Designing a minibinder for an IS200/IS605 family transposase

The target is a bacterial IS200/IS605 family transposase, or possibly one domain of it.

Target sequence: MAGHVYHELFVHLVWHTKQSEPMLAGELEPQVHDYLRRRCQMAKGLYIHAIDGTPTHVHLALNYEPWWAVSEIVKDLKGACSHDINAIAGQKVLEWQRGFGAVSFGKGNLGVVRKYIVSQKQHHAKGMLHERLERIAFDEENDGKELGQRTADTDAAGDSV

Starting binder sequence: MNDEDLTLIAKLLVEDGDDRLEAEVYEDDEGNVIAIRLKIEIGGKTESETAKSPKKSFEEILEILMEMIDSFFDYIEELENQ

Predicted complex (target, then binder):
Amino acid sequence: MAGHVYHELFVHLVWHTKQSEPMLAGELEPQVHDYLRRRCQMAKGLYIHAIDGTPTHVHLALNYEPWWAVSEIVKDLKGACSHDINAIAGQKVLEWQRGFGAVSFGKGNLGVVRKYIVSQKQHHAKGMLHERLERIAFDEENDGKELGQRTADTDAAGDSV
Amino acid sequence: MNDEDLTLIAKLLVEDGDDRLEAEVYEDDEGNVIAIRLKIEIGGKTESETAKSPKKSFEEILEILMEMIDSFFDYIEELENQ
């Protein structure tokens, strides 16, 4: 069976402006959201349920036909949007950061996802998992090091010199 | 709780080139999220872990997943500024 179960394929997509610069401000934000909504509505096999965001990123909820790859959906939307928005503006007003996030979820959670998306302008807390990502990327490697549910005390030996 | 009774209800993917963060979200038979299994591939290195917690709603877990996405973008942007 593809992805999750044999129901419709639902995904919550997130991507950012380049360097998280607040490019989606003022009139540009609704223009970009309207563009992306219309592009989803015109595309075969995409069914948009919500779009919102902040000046630095976009959130989309959609379901899609199984012949789409999620990466191709994101590439199409991001690429077309920045190209056409910049052409209309006559100058480069929008650039996306490369990469994207995607969360697949079951249809029963669509309401939760839609609610989250429409409340985006009030959300910015960083969690403990950010620190764990930085440890992996930048830390010296230790034999036996784990990211899991190990104790908060990673140093049982206490003080050294 | 028995891991054999857990249901996968959501999967996160964040990617940029060859760097990836994946998360799998599991709920118990009462519909509470109790575990997230992480896999991180950065710079050719792979790390895995399971984070278990007190029961949480999907709404609470969704916020955690979105923080993971934001953290990954912060990481990518920091690399680009080197």

Every structure and every effect on binding here comes from a computer model, not from a measurement.

1. Q: Does the A51->E, M66->N, D70->H mutant bind more tightly or more loosely than the starting design? A: More tightly, the model predicts. On the binder's helix, M66 lies against target H12, V103 and Y116, while N66 keeps Y116 and hydrogen bonds to H12. H70 preserves the old aspartate's hydrogen bond to target H16 and adds contact with H57. Position 51, on strand 4, makes no lasting contact either way. Polar partners may suit this histidine-rich patch, though no edit is tested alone. All three carry forward.

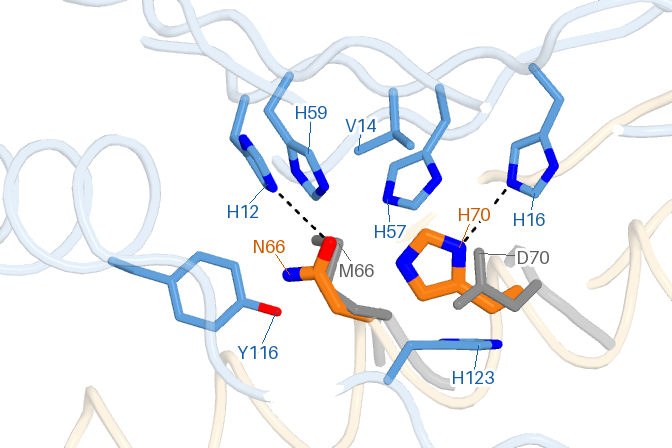
M66->N and D70->H near target H12, H16, H57 and Y116, with old side chains gray, new ones orange and target residues blue. Each close-up shows one of several predicted models, with close polar atoms joined by dashes; the description keeps to bonds found in a majority of the models.

2. Q: If we introduce K45->L, S71->D and E78->I, should the binder improve? A: No, a decline is expected. On strand 4, L45 loses the lysine's contact with target I136. On the helix, S71 rests against target L129 and H130, but D71 only grazes L129, and I78 gives up a hydrogen bond to H130. The binder also shifts. A charge beside a leucine may be unwelcome, but the edits cannot be separated.

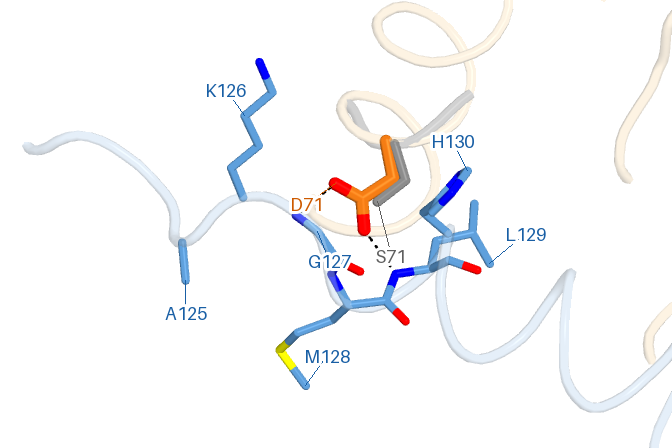
S71->D near target L129 and H130, with the old binder laid onto the new pose.

3. Q: What is the verdict on K11->Q, K45->F and E80->L: help, hindrance or neither? A: A large predicted hindrance. On strand 1, Q11 keeps backbone pairing with target S104 but loses a second hydrogen bond to it. F45 leaves target I136, and L80, near the helix's end, cannot make the glutamate's hydrogen bonds to target Q19 and Q97. The binder moves, and neither new hydrophobic side chain finds a stable partner.

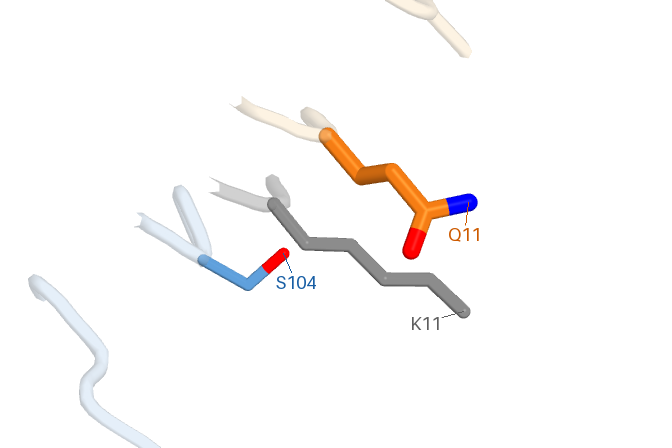
K11->Q beside target S104.

4. Q: Would the D74->E, E77->P, E80->L mutant outcompete the best design so far? A: No, it is predicted to lose. E74 reaches target H16, where D74 only brushes A125 and H130. But P77 and L80 abandon the helix's hydrogen bonds to target Q19, S20 and Q97, and the pose changes. Proline lacks the backbone NH a helix relies on, so distortion may add to the cost.

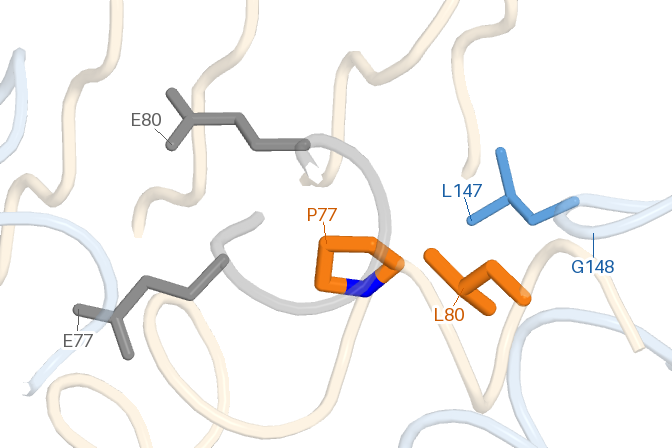
E77->P and E80->L with target L147 and G148, the old binder laid onto the new pose.

5. Q: How do V14->I, I40->Y and Y75->L rate: helpful, harmful or neutral? A: Harmful, by prediction. On strand 1, V14 sits against target G101, while I14 makes only glancing contact. On strand 3, I40 meets target R132, L133 and I136, but Y40 keeps just I136. On the helix, L75 trades target H130 and L133 for F138. Thinner packing around L133 is one plausible cause.

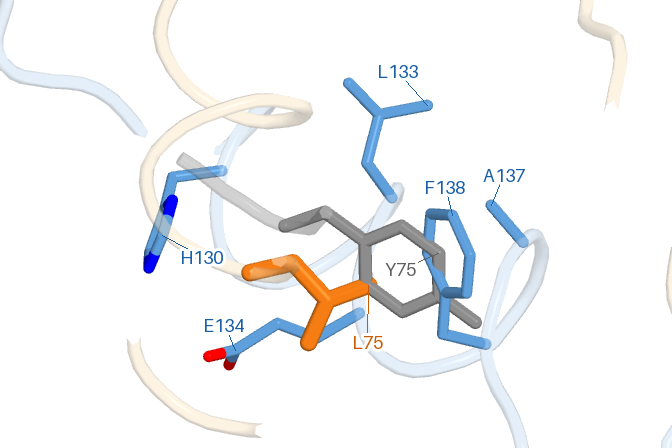
Y75->L among target H130, L133, E134 and F138.

6. Q: Does E49->W with H70->L and E78->H tighten or loosen binding? A: Neither; predicted binding is about the same. W49, on strand 4, forfeits a salt bridge with target R132. L70 still touches target H57 but cannot hydrogen bond to H16. H78 loses a hydrogen bond to target H130, while removing a negative charge near E134. The binder shifts too, and the contacts do not explain why so many losses cost so little.

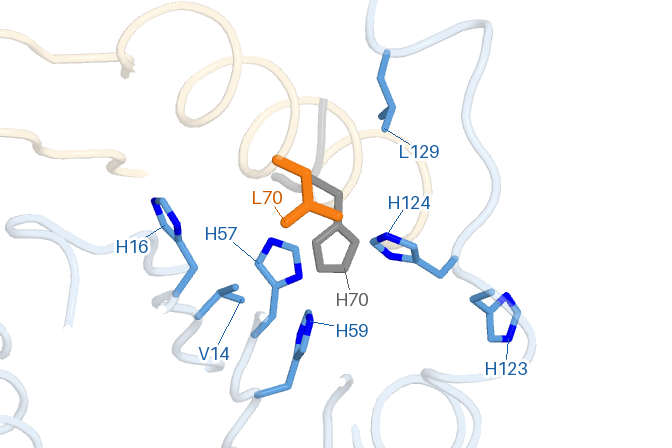
H70->L near target H16 and H57.

7. Q: Should we expect an improvement from L62->M? A: No meaningful change is expected. This helix position packs against target V113 and Y116 with either side chain, and methionine also reaches H12. The site appears to accept either flexible or branched hydrophobic bulk. L62 stays.

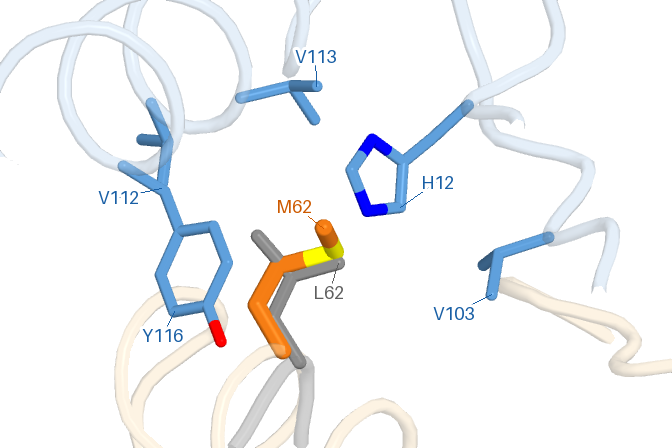
L62->M beside target H12, V113 and Y116.

8. Q: Is Y75->F a help or a hindrance? A: Neither, according to the model. The binder's ring still lies against target H130 and E134, though contact with L133 goes. The edit removes only a hydroxyl, which suggests that this group adds little here.

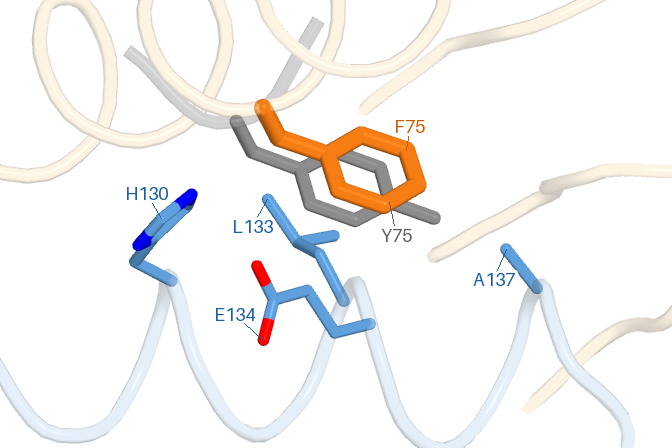
Y75->F beside target H130, L133 and E134.

9. Q: Could the I42->F mutant beat the best design so far? A: Probably not; they are predicted to be evenly matched. On strand 3, I42 touches target L133 and A137, while F42 keeps only A137. The larger ring seems tolerated but buys no extra packing.

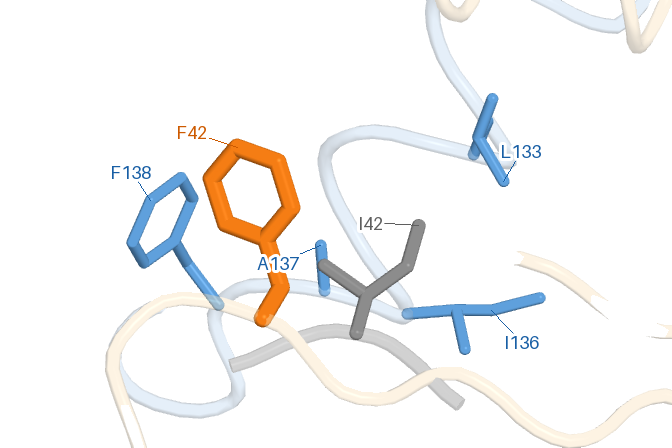
I42->F near target L133 and A137.

10. Q: Do K11->E, L12->V and E59->L help, hurt or make no difference? A: They hurt badly in the prediction. The local contacts hardly show why: E11 keeps both hydrogen bonds to target S104, V12 still touches V103, and L59 on the helix adds Y116 to its contact with V112. Further along strand 1, however, binder E15 loses its backbone pairing with target F100. Weaker strand pairing may be responsible, as may the charge reversal at position 11.

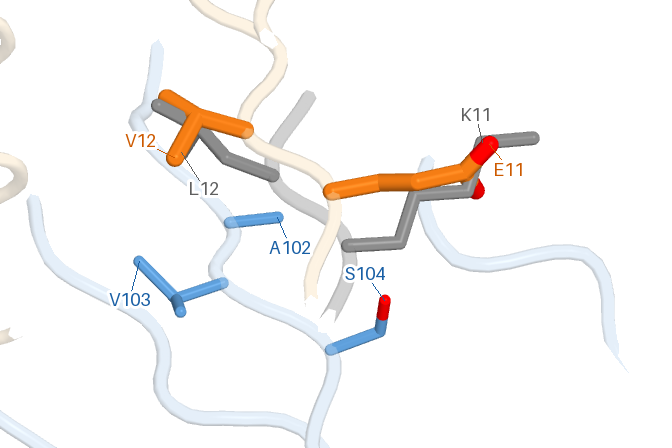
K11->E and L12->V alongside target A102, V103 and S104.

11. Q: Is binding tighter or looser with K11->R, L12->H and E49->R? A: Far looser, the model says. R11 loses the hydrogen bonds to target S104, although H12 of the binder still meets target V103. R49 swaps a salt bridge with target R132 for one with D143, and the binder repositions, losing contacts with L133 and I136. As in mutants 3 and 10, a steep drop accompanies a change at K11, but other edits could share the blame.

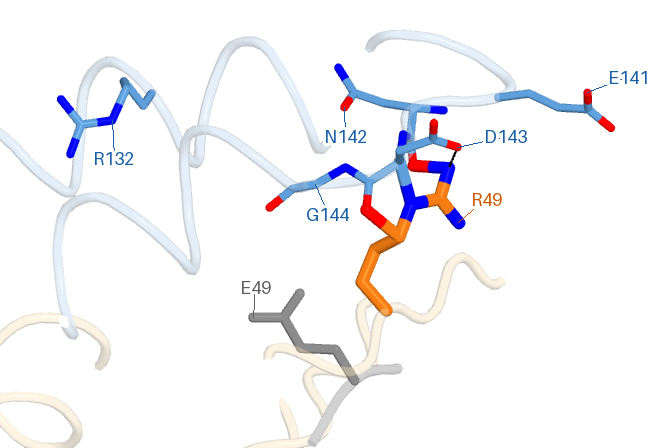
E49->R near target R132 and D143.

12. Q: If we make E77->L, does the binder get better? A: No real change is expected. L77 keeps contact with target Q19 but gives up S20, Q97 and the glutamate's hydrogen bonds. Those bonds therefore look dispensable, and the predicted decline in mutant 4 more likely reflects the proline or the accompanying edits.

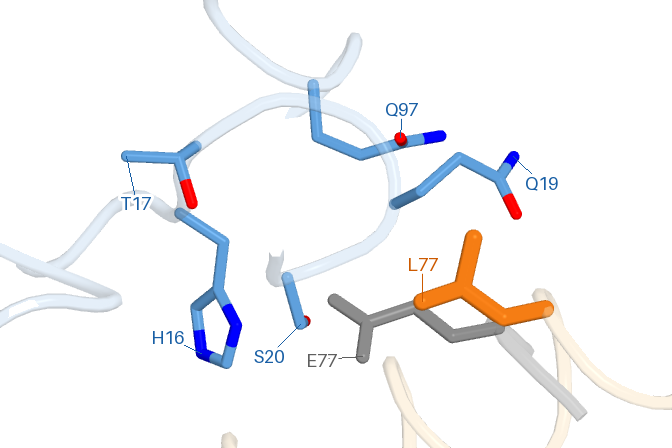
E77->L near target Q19, S20 and Q97.

13. Q: What is the verdict on F73->L? A: A predicted help. On the helix, F73 packs against target H16, Q97, G99 and F100. L73 keeps H16, G99 and F100, and its backbone now hydrogen bonds to Q97. Binder D16 also gains contact with target G99, and binder H70 with target H16, though a few contacts elsewhere lapse. The smaller side chain may let helix and strand settle more snugly. This edit carries forward into the new best design so far.

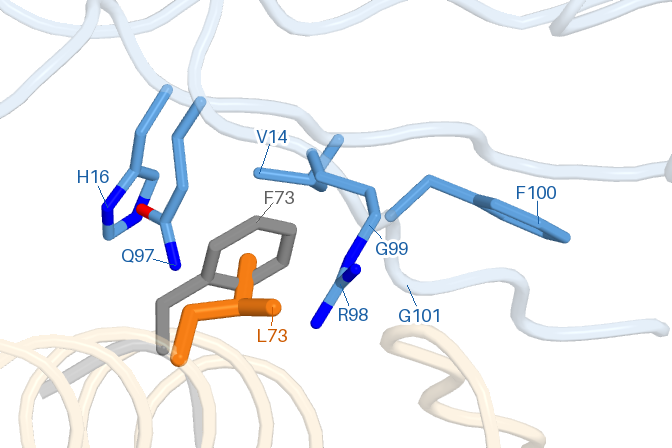
F73->L among target H16, Q97, G99 and F100.

14. Q: Would D16->Y win out over the best design so far? A: No, it is predicted to lose by a wide margin. Binder D16, on strand 1, touches target R98 and G99 and forms a salt bridge with R98. With tyrosine, the model cannot place the binder reliably, so there are no new contacts to read. Losing the charge, adding bulk or both could be the cause.

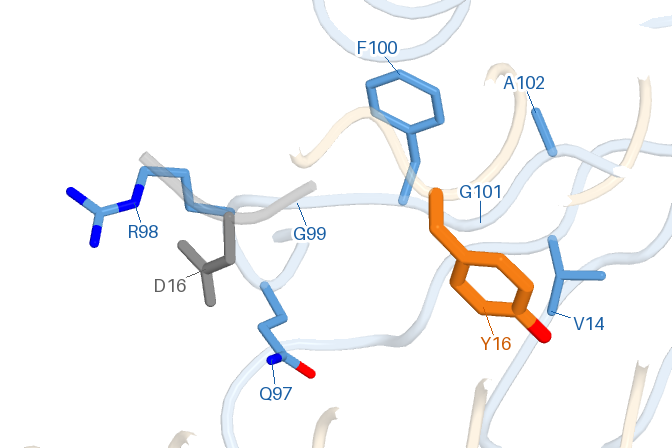
D16->Y near target R98 and G99, with the mutant laid onto the earlier design's pose.

15. Q: How does T50->P rate? A: It is predicted to hurt severely. Neither residue has a lasting target contact, yet the pose shifts and binder L73 loses its hydrogen bond to target Q97. Position 50 lies in strand 4, between E49 and E51, which now both form salt bridges with target R132. Proline probably disrupts the binder's own sheet, harming the interface indirectly.

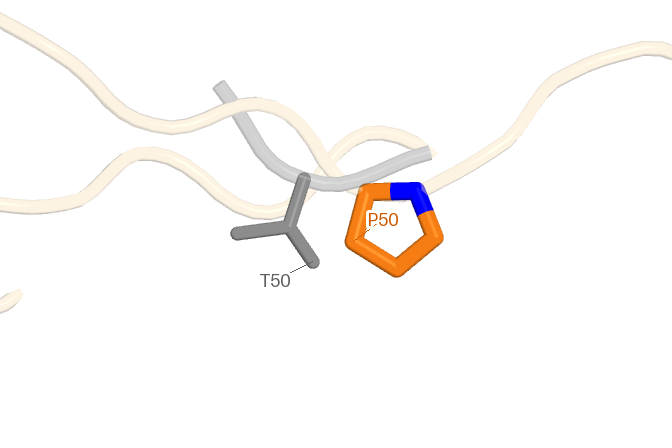
T50->P, with the old binder laid onto the new pose and no target residue close enough to draw.

16. Q: Does the E15->K, D16->A, E51->S mutant bind more tightly or more loosely? A: Much more loosely by prediction, with no trustworthy pose. Before the edits, binder E15 pairs with the backbone of target F100, while D16 and E51 form salt bridges with target R98 and R132. Three negative charges go at once. Since small alanine here and bulky tyrosine in mutant 14 both accompany a collapse, the lost D16 charge is a reasonable suspect.

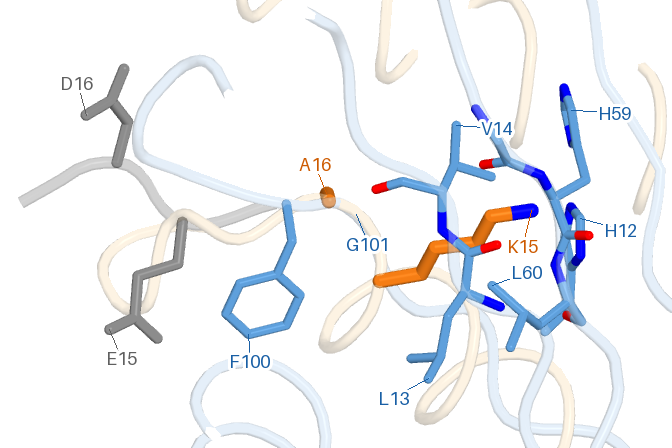
D16->A and E15->K near target F100 and G101, with the mutant laid onto the earlier design's pose.

17. Q: Should E67->S, H70->R and Y75->H improve the binder? A: No, little change is expected. All three sit on the helix. S67 lets go of target H124, R70 hydrogen bonds to H57 instead of H16, and H75 loses the tyrosine's contacts with H130, L133 and E134. The pose shifts, and the contacts offer no clear reason for the tie.

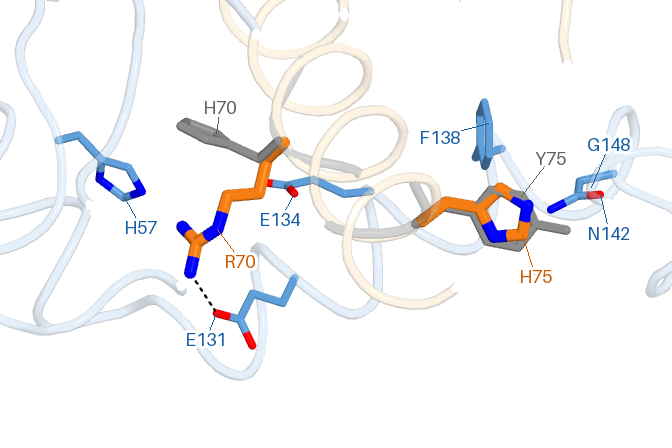
H70->R and Y75->H with target H57, E134 and F138, the old binder laid onto the new pose.

The best design overall is mutant 13, which carries A51->E, M66->N, D70->H and F73->L. It is predicted to bind better than the start, with a confidently modelled interface.

Final binder sequence: MNDEDLTLIAKLLVEDGDDRLEAEVYEDDEGNVIAIRLKIEIGGKTESETEKSPKKSFEEILEILNEMIHSFLDYIEELENQ

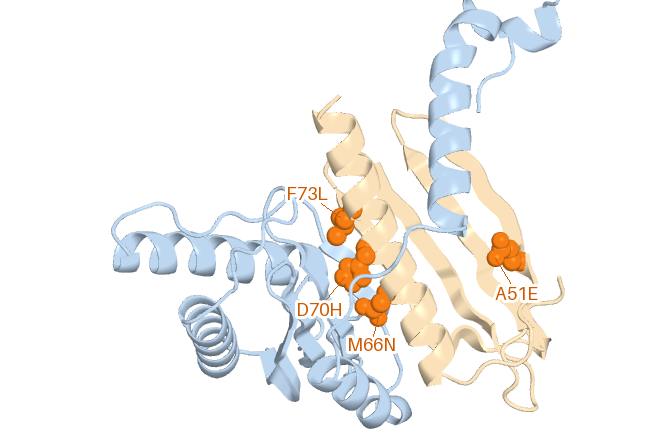
The final complex, with the target pale blue, the binder pale orange and side chains that differ from the start as orange spheres.

So what does this target want? The predictions favor a binder strand whose K11, L13 and E15 pair backbone to backbone with target S104, A102 and F100. They favor an acidic side chain at binder position 16, facing target R98. Keeping K11 is prudent, although it is never edited alone.

Along the binder's helix, the predictions favor hydrophobic F58, L62, L65 and I69 against target V112, V113, Y116, V103 and V14, and leucine over phenylalanine at 73. N66 and H70 offer hydrogen bonds to target H12 and H16, but their benefit appears only together with E51, and position 70 seems to tolerate alternatives. Binder I40 and F72 cover target L133, while E49 and E51 face target R132. Binder positions 42, 62, 75 and 77 each accept a hydrophobic substitute without predicted gain.

The predictions argue against removing the charge at binder D16, disturbing the strand pairing, or putting proline into the binder's sheet and perhaps its helix, even where the residue never touches the target.